# Refining a nanobody against a stress responsive A/B barrel domain

The target is a stress responsive A/B barrel domain from an unclassified Ruminococcus: MVRHVIIWDLKDELTAEQKREAAAKIKSGLEALKGVVEGLKEISVVTKILDTSNGSLMLDSVFEDEKALAYYADHPEHVKVKNYVATVVKSRKCVDYKI

The starting nanobody is: QVQLVESGGGVVQAGGSLRLSCAASGSISDFIMMAWYRQAPGNVRRLVAAIFSSNGSTNYEDSVRGRFTISRDNAENTVSLQMNSLKPEDTAIYYCNVLARDTSRLVDAWSWGQGTQVTVSS

Co-folded model of the target and the binder:
């Protein structure tokens, strides 16, 4: 299995309320992909983070294998969420590894 | 820094064609996704077409499928949008968007162009 972890930074110009709304939309959009995207085993978006954090929110997901992760990357339902992400996020860091 | 330069916008009659181009430069090691968005007056910015670097797959908004073609030139770090059979409802500001690995900041970053106006007259 493969674990796929992303930490995003939201755009600086968003207000605190806009950041909460953006995080909630990303969370709901990505978590809804469970049972839709073949080979996606687990998916969770952490949006309620402690003040010691320097990232904005985190995706933690598990895929059957690297092929399933590649299939997810451009899956039409995932792309709809990525289109929204592009409007609210400035950058990301990604860690993928075998488990 | 990643810089995007858009070109190819303009005024065209309904049924006509335009080709948009976007050249990317800067501290880039890999493109992950390249896309065109558009924004009509009073509306939010919406995806028109995207192309993914991993396998070259494409995604299109339903209203442009079969009329628009997104393509990428890896050698020149450019993405293009061929727009055929243009309609008045295609009138918008078109924005280039790139998700790329930014080697200067050691992150993946979204970059946007300044926008290019496309006006389709009837």
């Amino acid at each position: 299995m493969v674990r796929h972890v992303i930490i995003w930074d939201l755009k600086d110009e968003l207000t605190a309320e806009q950041k909460r709304e953006a995080a909630a939309k990303i969370k709901s959009g990505l978590e809804a992909l469970k049972g839709v995207v073949e080979g996606l085993k687990e998916i969770s978006v952490v949006t309620k983070i402690l003040d010691t954090s320097n990232g904005s929110l985190m995706l933690d997901s598990v895929f059957e294998d690297e092929k399933a992760l590649a299939y997810y990357a451009d899956h039409p339902e995932h792309v709809k969420v990525k289109n929204y992400v592009a409007t609210v996020v400035k950058s990301r860091k990604c860690v993928d590894y075998k488990i | 820094q990643v810089q995007l330069v858009e070109s190819g916008g303009g005024v065209v009659q309904a049924g006509g064609s335009l080709r948009l181009s976007c050249a990317a430069s800067g501290s880039i090691s890999d493109f992950i996704m390249m896309a065109w968005y558009r924004q009509a007056p009073g509306n939010v910015r919406r995806l028109v077409a995207a192309i993914f670097s991993s396998n070259g797959s494409t995604n299109y908004e339903d209203s442009v499928r079969g009329r628009f073609t997104i393509s990428r030139d890896n050698a020149e770090n450019t993405v293009s949008l061929q727009m055929n059979s243009l309609k008045p409802e295609d009138t918008a500001i078109y924005y280039c968007n790139v998700l790329a690995r930014d080697t200067s900041r050691l992150v993946d970053a979204w970059s946007w162009g300044q926008g290019t106006q496309v006006t389709v007259s009837s």

Numbering is sequential along each chain, not by an antibody scheme. The target's site includes a helical face, from Ala73 to Thr87, and strand residues Trp8 and Lys90 to Lys93. The binder's CDR2 and framework meet the helical face, while CDR3 lies along the strand.

All structures and outcomes here are computed, and none has been tested experimentally. Each round modifies the current lead, initially the starting nanobody. Substitutions are always in the binder.

## Round 1: L99F

Problem: Does L99F bind worse than the current lead?

Solution: Yes, it is predicted to be far worse. CDR3's Leu99 only grazes the target's Arg92, and the variant has no reliable pose. The larger ring may not fit here.

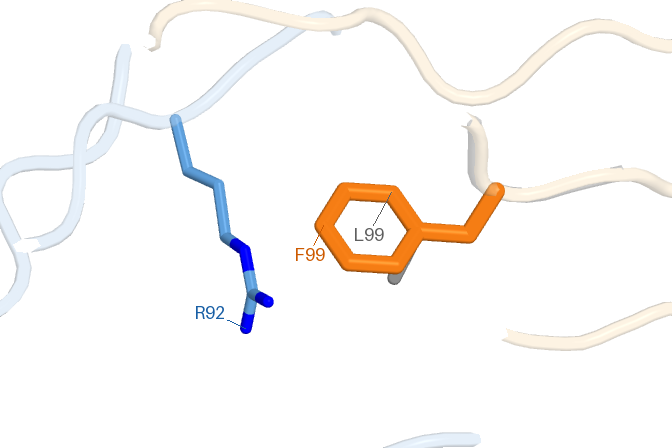
L99F near Arg92, laid onto the earlier pose, with the old side chain gray, the new orange and target residues blue. Throughout, dashed lines are the polar contacts of just the one model drawn; the discussion ignores those that don't recur across predictions.

## Round 2: F52I, W110Y

Problem: What is the likely effect of F52I with W110Y?

Solution: Likely a gain in binding, so both are kept. CDR2's smaller Ile52 still packs against target Asp74 but releases Val79. CDR3's Tyr110 loses target Trp8 but preserves the packing from Val85 to Arg92 and a backbone hydrogen bond with Lys90. Binder Leu106 loses its hydrogen bond to target Lys93. These losses do not explain the gain.

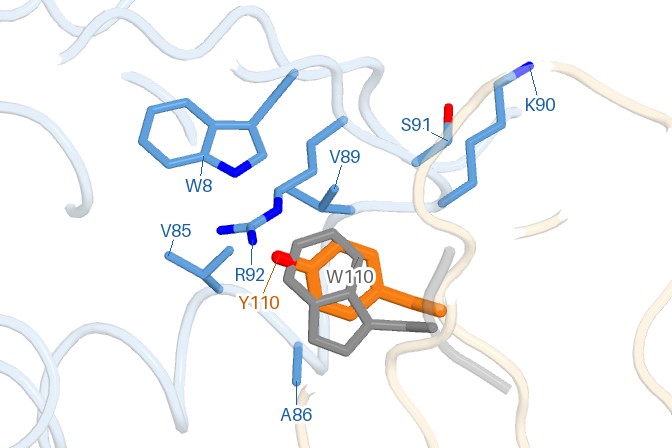
W110Y among Trp8, Val85, Ala86 and Val89 to Arg92.

## Round 3: D30K, I32F, S57A

Problem: Is binding better after D30K, I32F and S57A, or not?

Solution: Better, the prediction says, and all three carry forward. In CDR1, position 30 makes no lasting contact and 32 still just brushes target Arg92. CDR2's Ala57 loosens contact with target Asp74, while binder Tyr110 gains packing against Trp8. No single substitution can be credited.

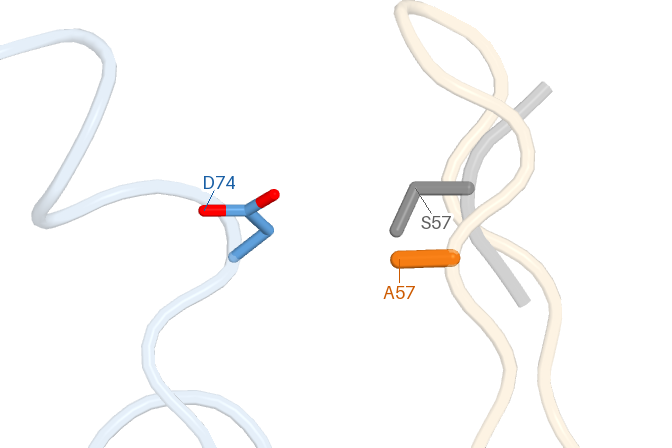
S57A beside Asp74.

## Round 4: N59Y, L106F, A109Y

Problem: Do N59Y, L106F and A109Y leave binding unchanged?

Solution: No, predicted binding goes down. CDR2's Tyr59 keeps target Val79, adds packing against Asp74 and Pro76, and hydrogen-bonds to Asp74's backbone. In CDR3, Phe106 remains peripheral, Leu99 settles against target Arg92, and Tyr109 gains Ser91 as Val107 loses it. More contact need not mean a better design.

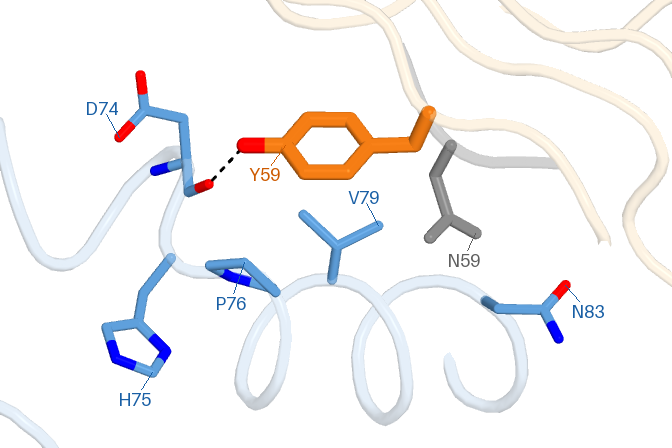
N59Y with Asp74, His75, Pro76, Val79 and Asn83.

## Round 5: N59G, D108N, A109V

Problem: Is the N59G, D108N, A109V variant worse than the current lead?

Solution: Yes, far worse in the model. The pose changes: Gly59 leaves target Val79, and neither Asn108 nor Val109 holds a contact. CDR3's Asp108 had a salt bridge and backbone hydrogen bond with target Arg92, so removing its charge may contribute.

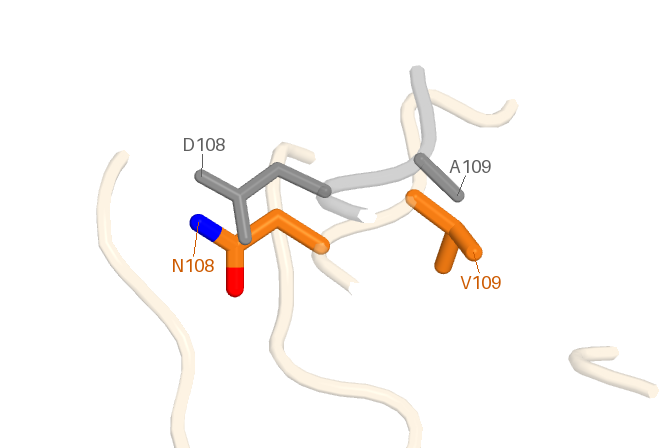
D108N and A109V, with the old binder laid onto the new pose and no target residue near enough to draw.

## Round 6: M33Q, N55S, L106G

Problem: What should we expect from M33Q, N55S and L106G?

Solution: A predicted gain, making this the current lead. CDR1's Gln33 trades methionine's packing against target Lys82 for a hydrogen bond to Asn83, plausibly suiting these polar neighbors. CDR2's Ser55 preserves the hydrogen bond to target Asp74, and Gly106 sheds a side chain that hardly met the target.

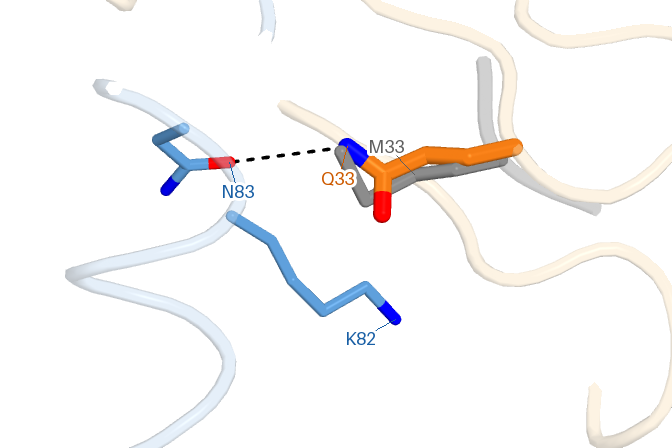
M33Q beside Lys82 and Asn83.

## Round 7: F32E, G106D

Problem: Do F32E and G106D improve binding, or not?

Solution: They do not; predicted binding is far worse. The new acids only skim target Arg92 and Lys93, forming no salt bridges. Binder Tyr110 loses both its packing and a hydrogen bond with target Trp8, suggesting an indirect disturbance of CDR3.

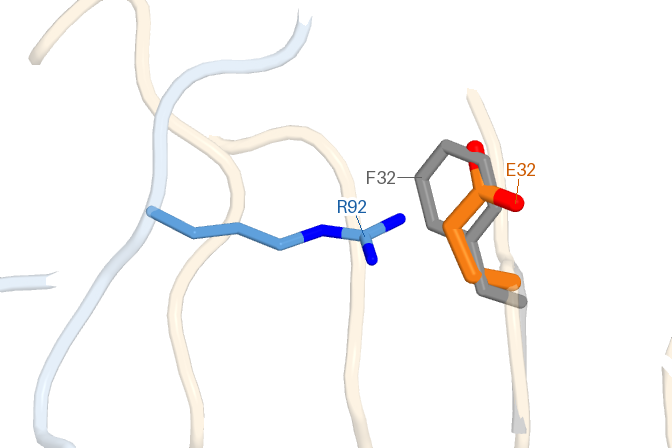
F32E near Arg92.

## Round 8: A57H

Problem: Does A57H leave binding unchanged?

Solution: Yes, the prediction is about the same, so Ala57 stays. His57 packs against target Asp74, binder Gln33 gains a hydrogen bond to Lys82, and framework Trp112 meets Ala86, all without evident benefit.

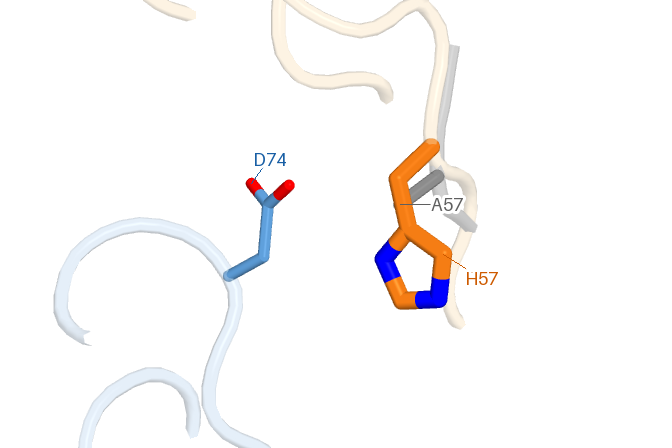
A57H beside Asp74.

## Round 9: D108Y

Problem: Is D108Y worse at binding than the current lead?

Solution: Yes, the computed loss is large. No dependable pose emerges. Tyrosine is bulky and cannot reproduce the salt bridge to target Arg92, and this lone substitution shows that position 108 matters.

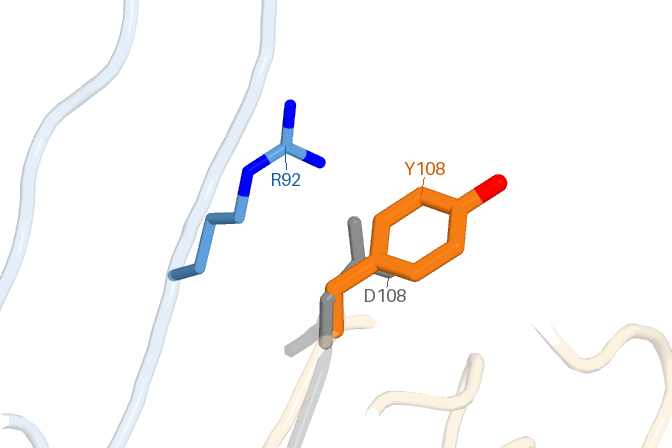
D108Y beside Arg92.

## Round 10: S55I, D108S, Y110F

Problem: What is the likely effect of S55I, D108S and Y110F?

Solution: Likely a large loss in binding. The model cannot place the variant confidently. The substitutions remove side-chain groups that bonded to target Asp74, Arg92 and Trp8, respectively, and their costs cannot be separated.

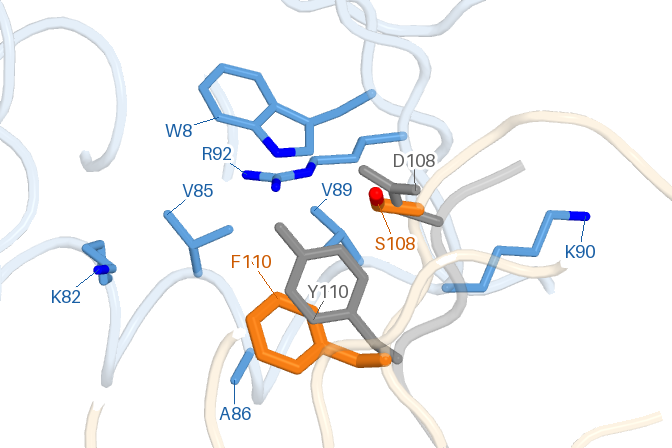
Y110F and D108S laid onto the earlier pose, with Trp8, Lys82, Val85, Ala86, Val89, Lys90 and Arg92.

## Round 11: F32Y, D108E, Y110W

Problem: Is binding better after F32Y, D108E and Y110W, or not?

Solution: No, it is predicted to be much worse. Tyr32 drifts from target Arg92. Glu108 keeps its salt bridge and backbone bond to Arg92 but loses the packing. Trp110 loses the hydrogen bond to target Trp8 and packing against Lys90. Fit may matter as well as charge.

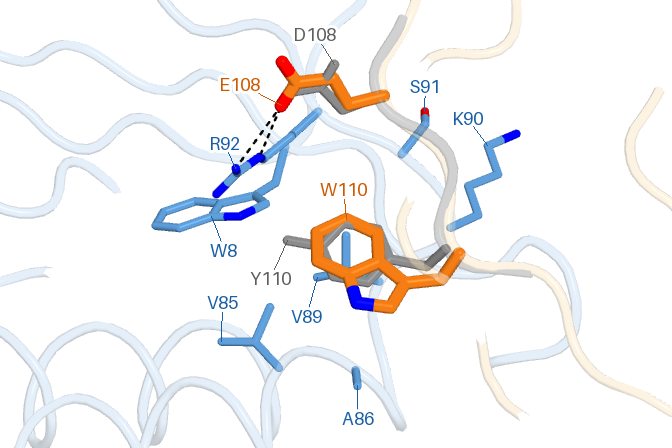
Y110W and D108E with Trp8, Val85, Ala86 and Val89 to Arg92.

## Round 12: F32E, L99Q

Problem: Does binding stay the same with F32E and L99Q?

Solution: No, modelled binding falls sharply. Both positions lose their light touch on target Arg92, and binder Tyr110 loses Trp8 and Val85. As in round 7, Glu32 accompanies the loss of Trp8, so hydrophobic residues here may support CDR3.

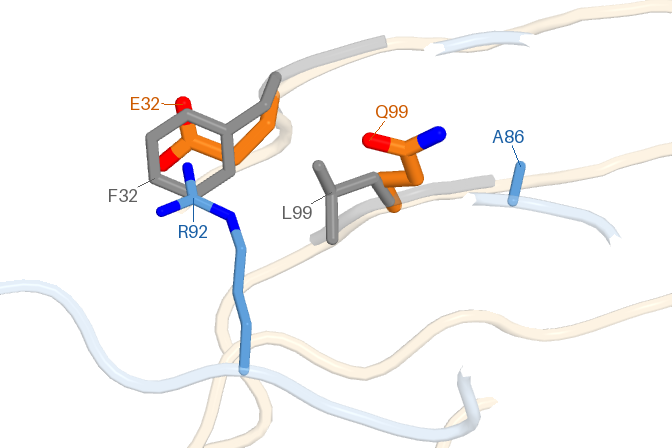
L99Q and F32E with Ala86 and Arg92.

## Round 13: F31I, A57K, S104A

Problem: Is the F31I, A57K, S104A variant worse than the current lead?

Solution: No, their predictions are comparable, and the lead stands. Positions 31 and 104 remain off the interface. Lys57 forms a salt bridge with target Asp74, yet, as with histidine, added contact brings no apparent advantage.

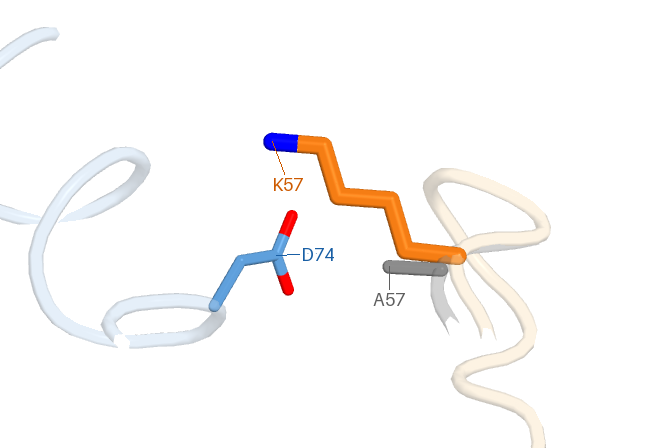
A57K beside Asp74.

## Round 14: K30R, Q33N, V107I

Problem: What is the likely effect of K30R, Q33N and V107I?

Solution: Likely no real change in binding, so none is kept. Arg30 has no stable contact, and the shorter Asn33 loses the hydrogen bond to target Asn83. CDR3's Ile107 packs against target Ser91 and Lys93 just as valine does.

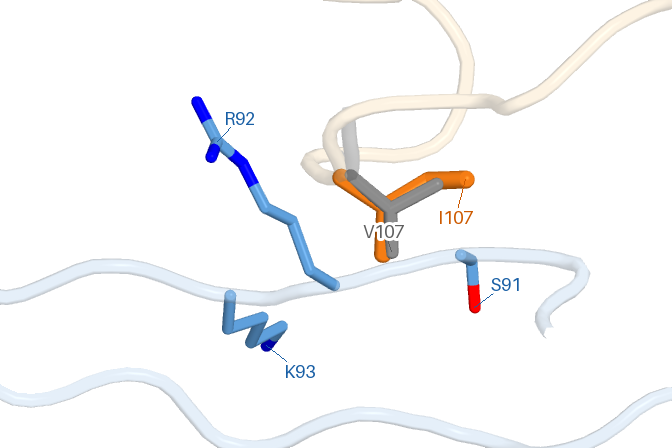
V107I with Ser91, Arg92 and Lys93.

## Round 15: Q33N, R105A

Problem: Is binding better after Q33N and R105A, or not?

Solution: Not better; the prediction is essentially unchanged, and the lead stays. CDR3's Ala105 gives up a faint contact with target Ser91. Asn33 again loses the bond to Asn83, which therefore seems dispensable.

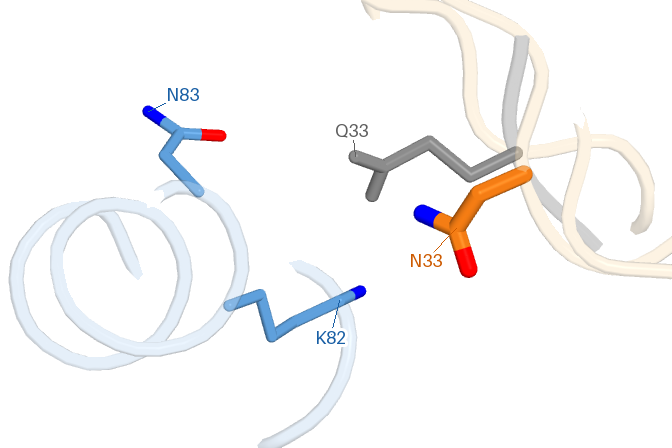
Q33N near Lys82 and Asn83.

## Round 16: I52N

Problem: Does I52N leave binding unchanged?

Solution: No, predicted binding goes up, and the substitution is kept. Ile52 had only grazed target Asp74 and Lys82. Asn52 packs against Asp74 and hydrogen-bonds to it, while binder Ala57 also closes in. An amide plausibly suits this carboxylate better than a hydrocarbon does.

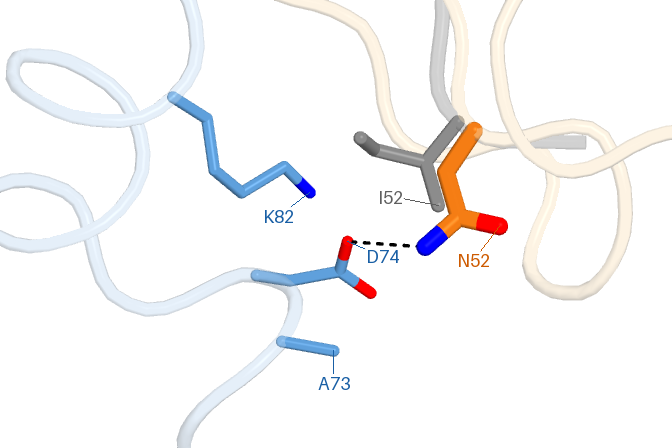
I52N with Ala73, Asp74 and Lys82.

## What this target wants

The best design comes from round 16 and is predicted to bind far better than the start, with a confidently modelled interface: QVQLVESGGGVVQAGGSLRLSCAASGSISKFFQMAWYRQAPGNVRRLVAAINSSSGATNYEDSVRGRFTISRDNAENTVSLQMNSLKPEDTAIYYCNVLARDTSRGVDAYSWGQGTQVTVSS

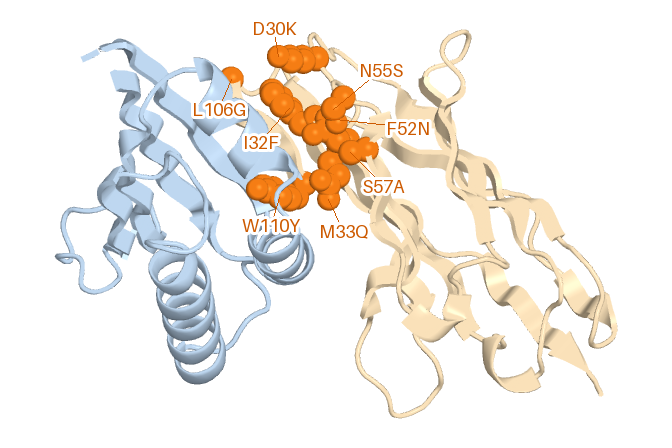
The final complex, with the target pale blue, the binder pale orange and side chains that differ from the start as orange spheres.

Along the strand, the predictions favor Asp108, which pairs with target Arg92 through both charge and backbone. They also favor Tyr110, whose ring packs among Trp8, Val85, Ala86 and Val89 to Arg92 while it hydrogen-bonds to Trp8 and the Lys90 backbone. Valine or isoleucine at 107 covers Ser91 and Lys93.

On the helical face, they favor small hydrogen-bond donors, Asn52 and Ser55, around target Asp74. Binder Gln33 bonds to Lys82 in the final model, while Asn59 and framework Tyr37 and Leu47 engage Asn83. Position 57 tolerates alanine, histidine or lysine.

The predictions argue against replacing Asp108 or enlarging Leu99 to phenylalanine. Less directly, since other substitutions came along, they discourage glutamate at 32 and adding aromatic bulk merely to gain contacts.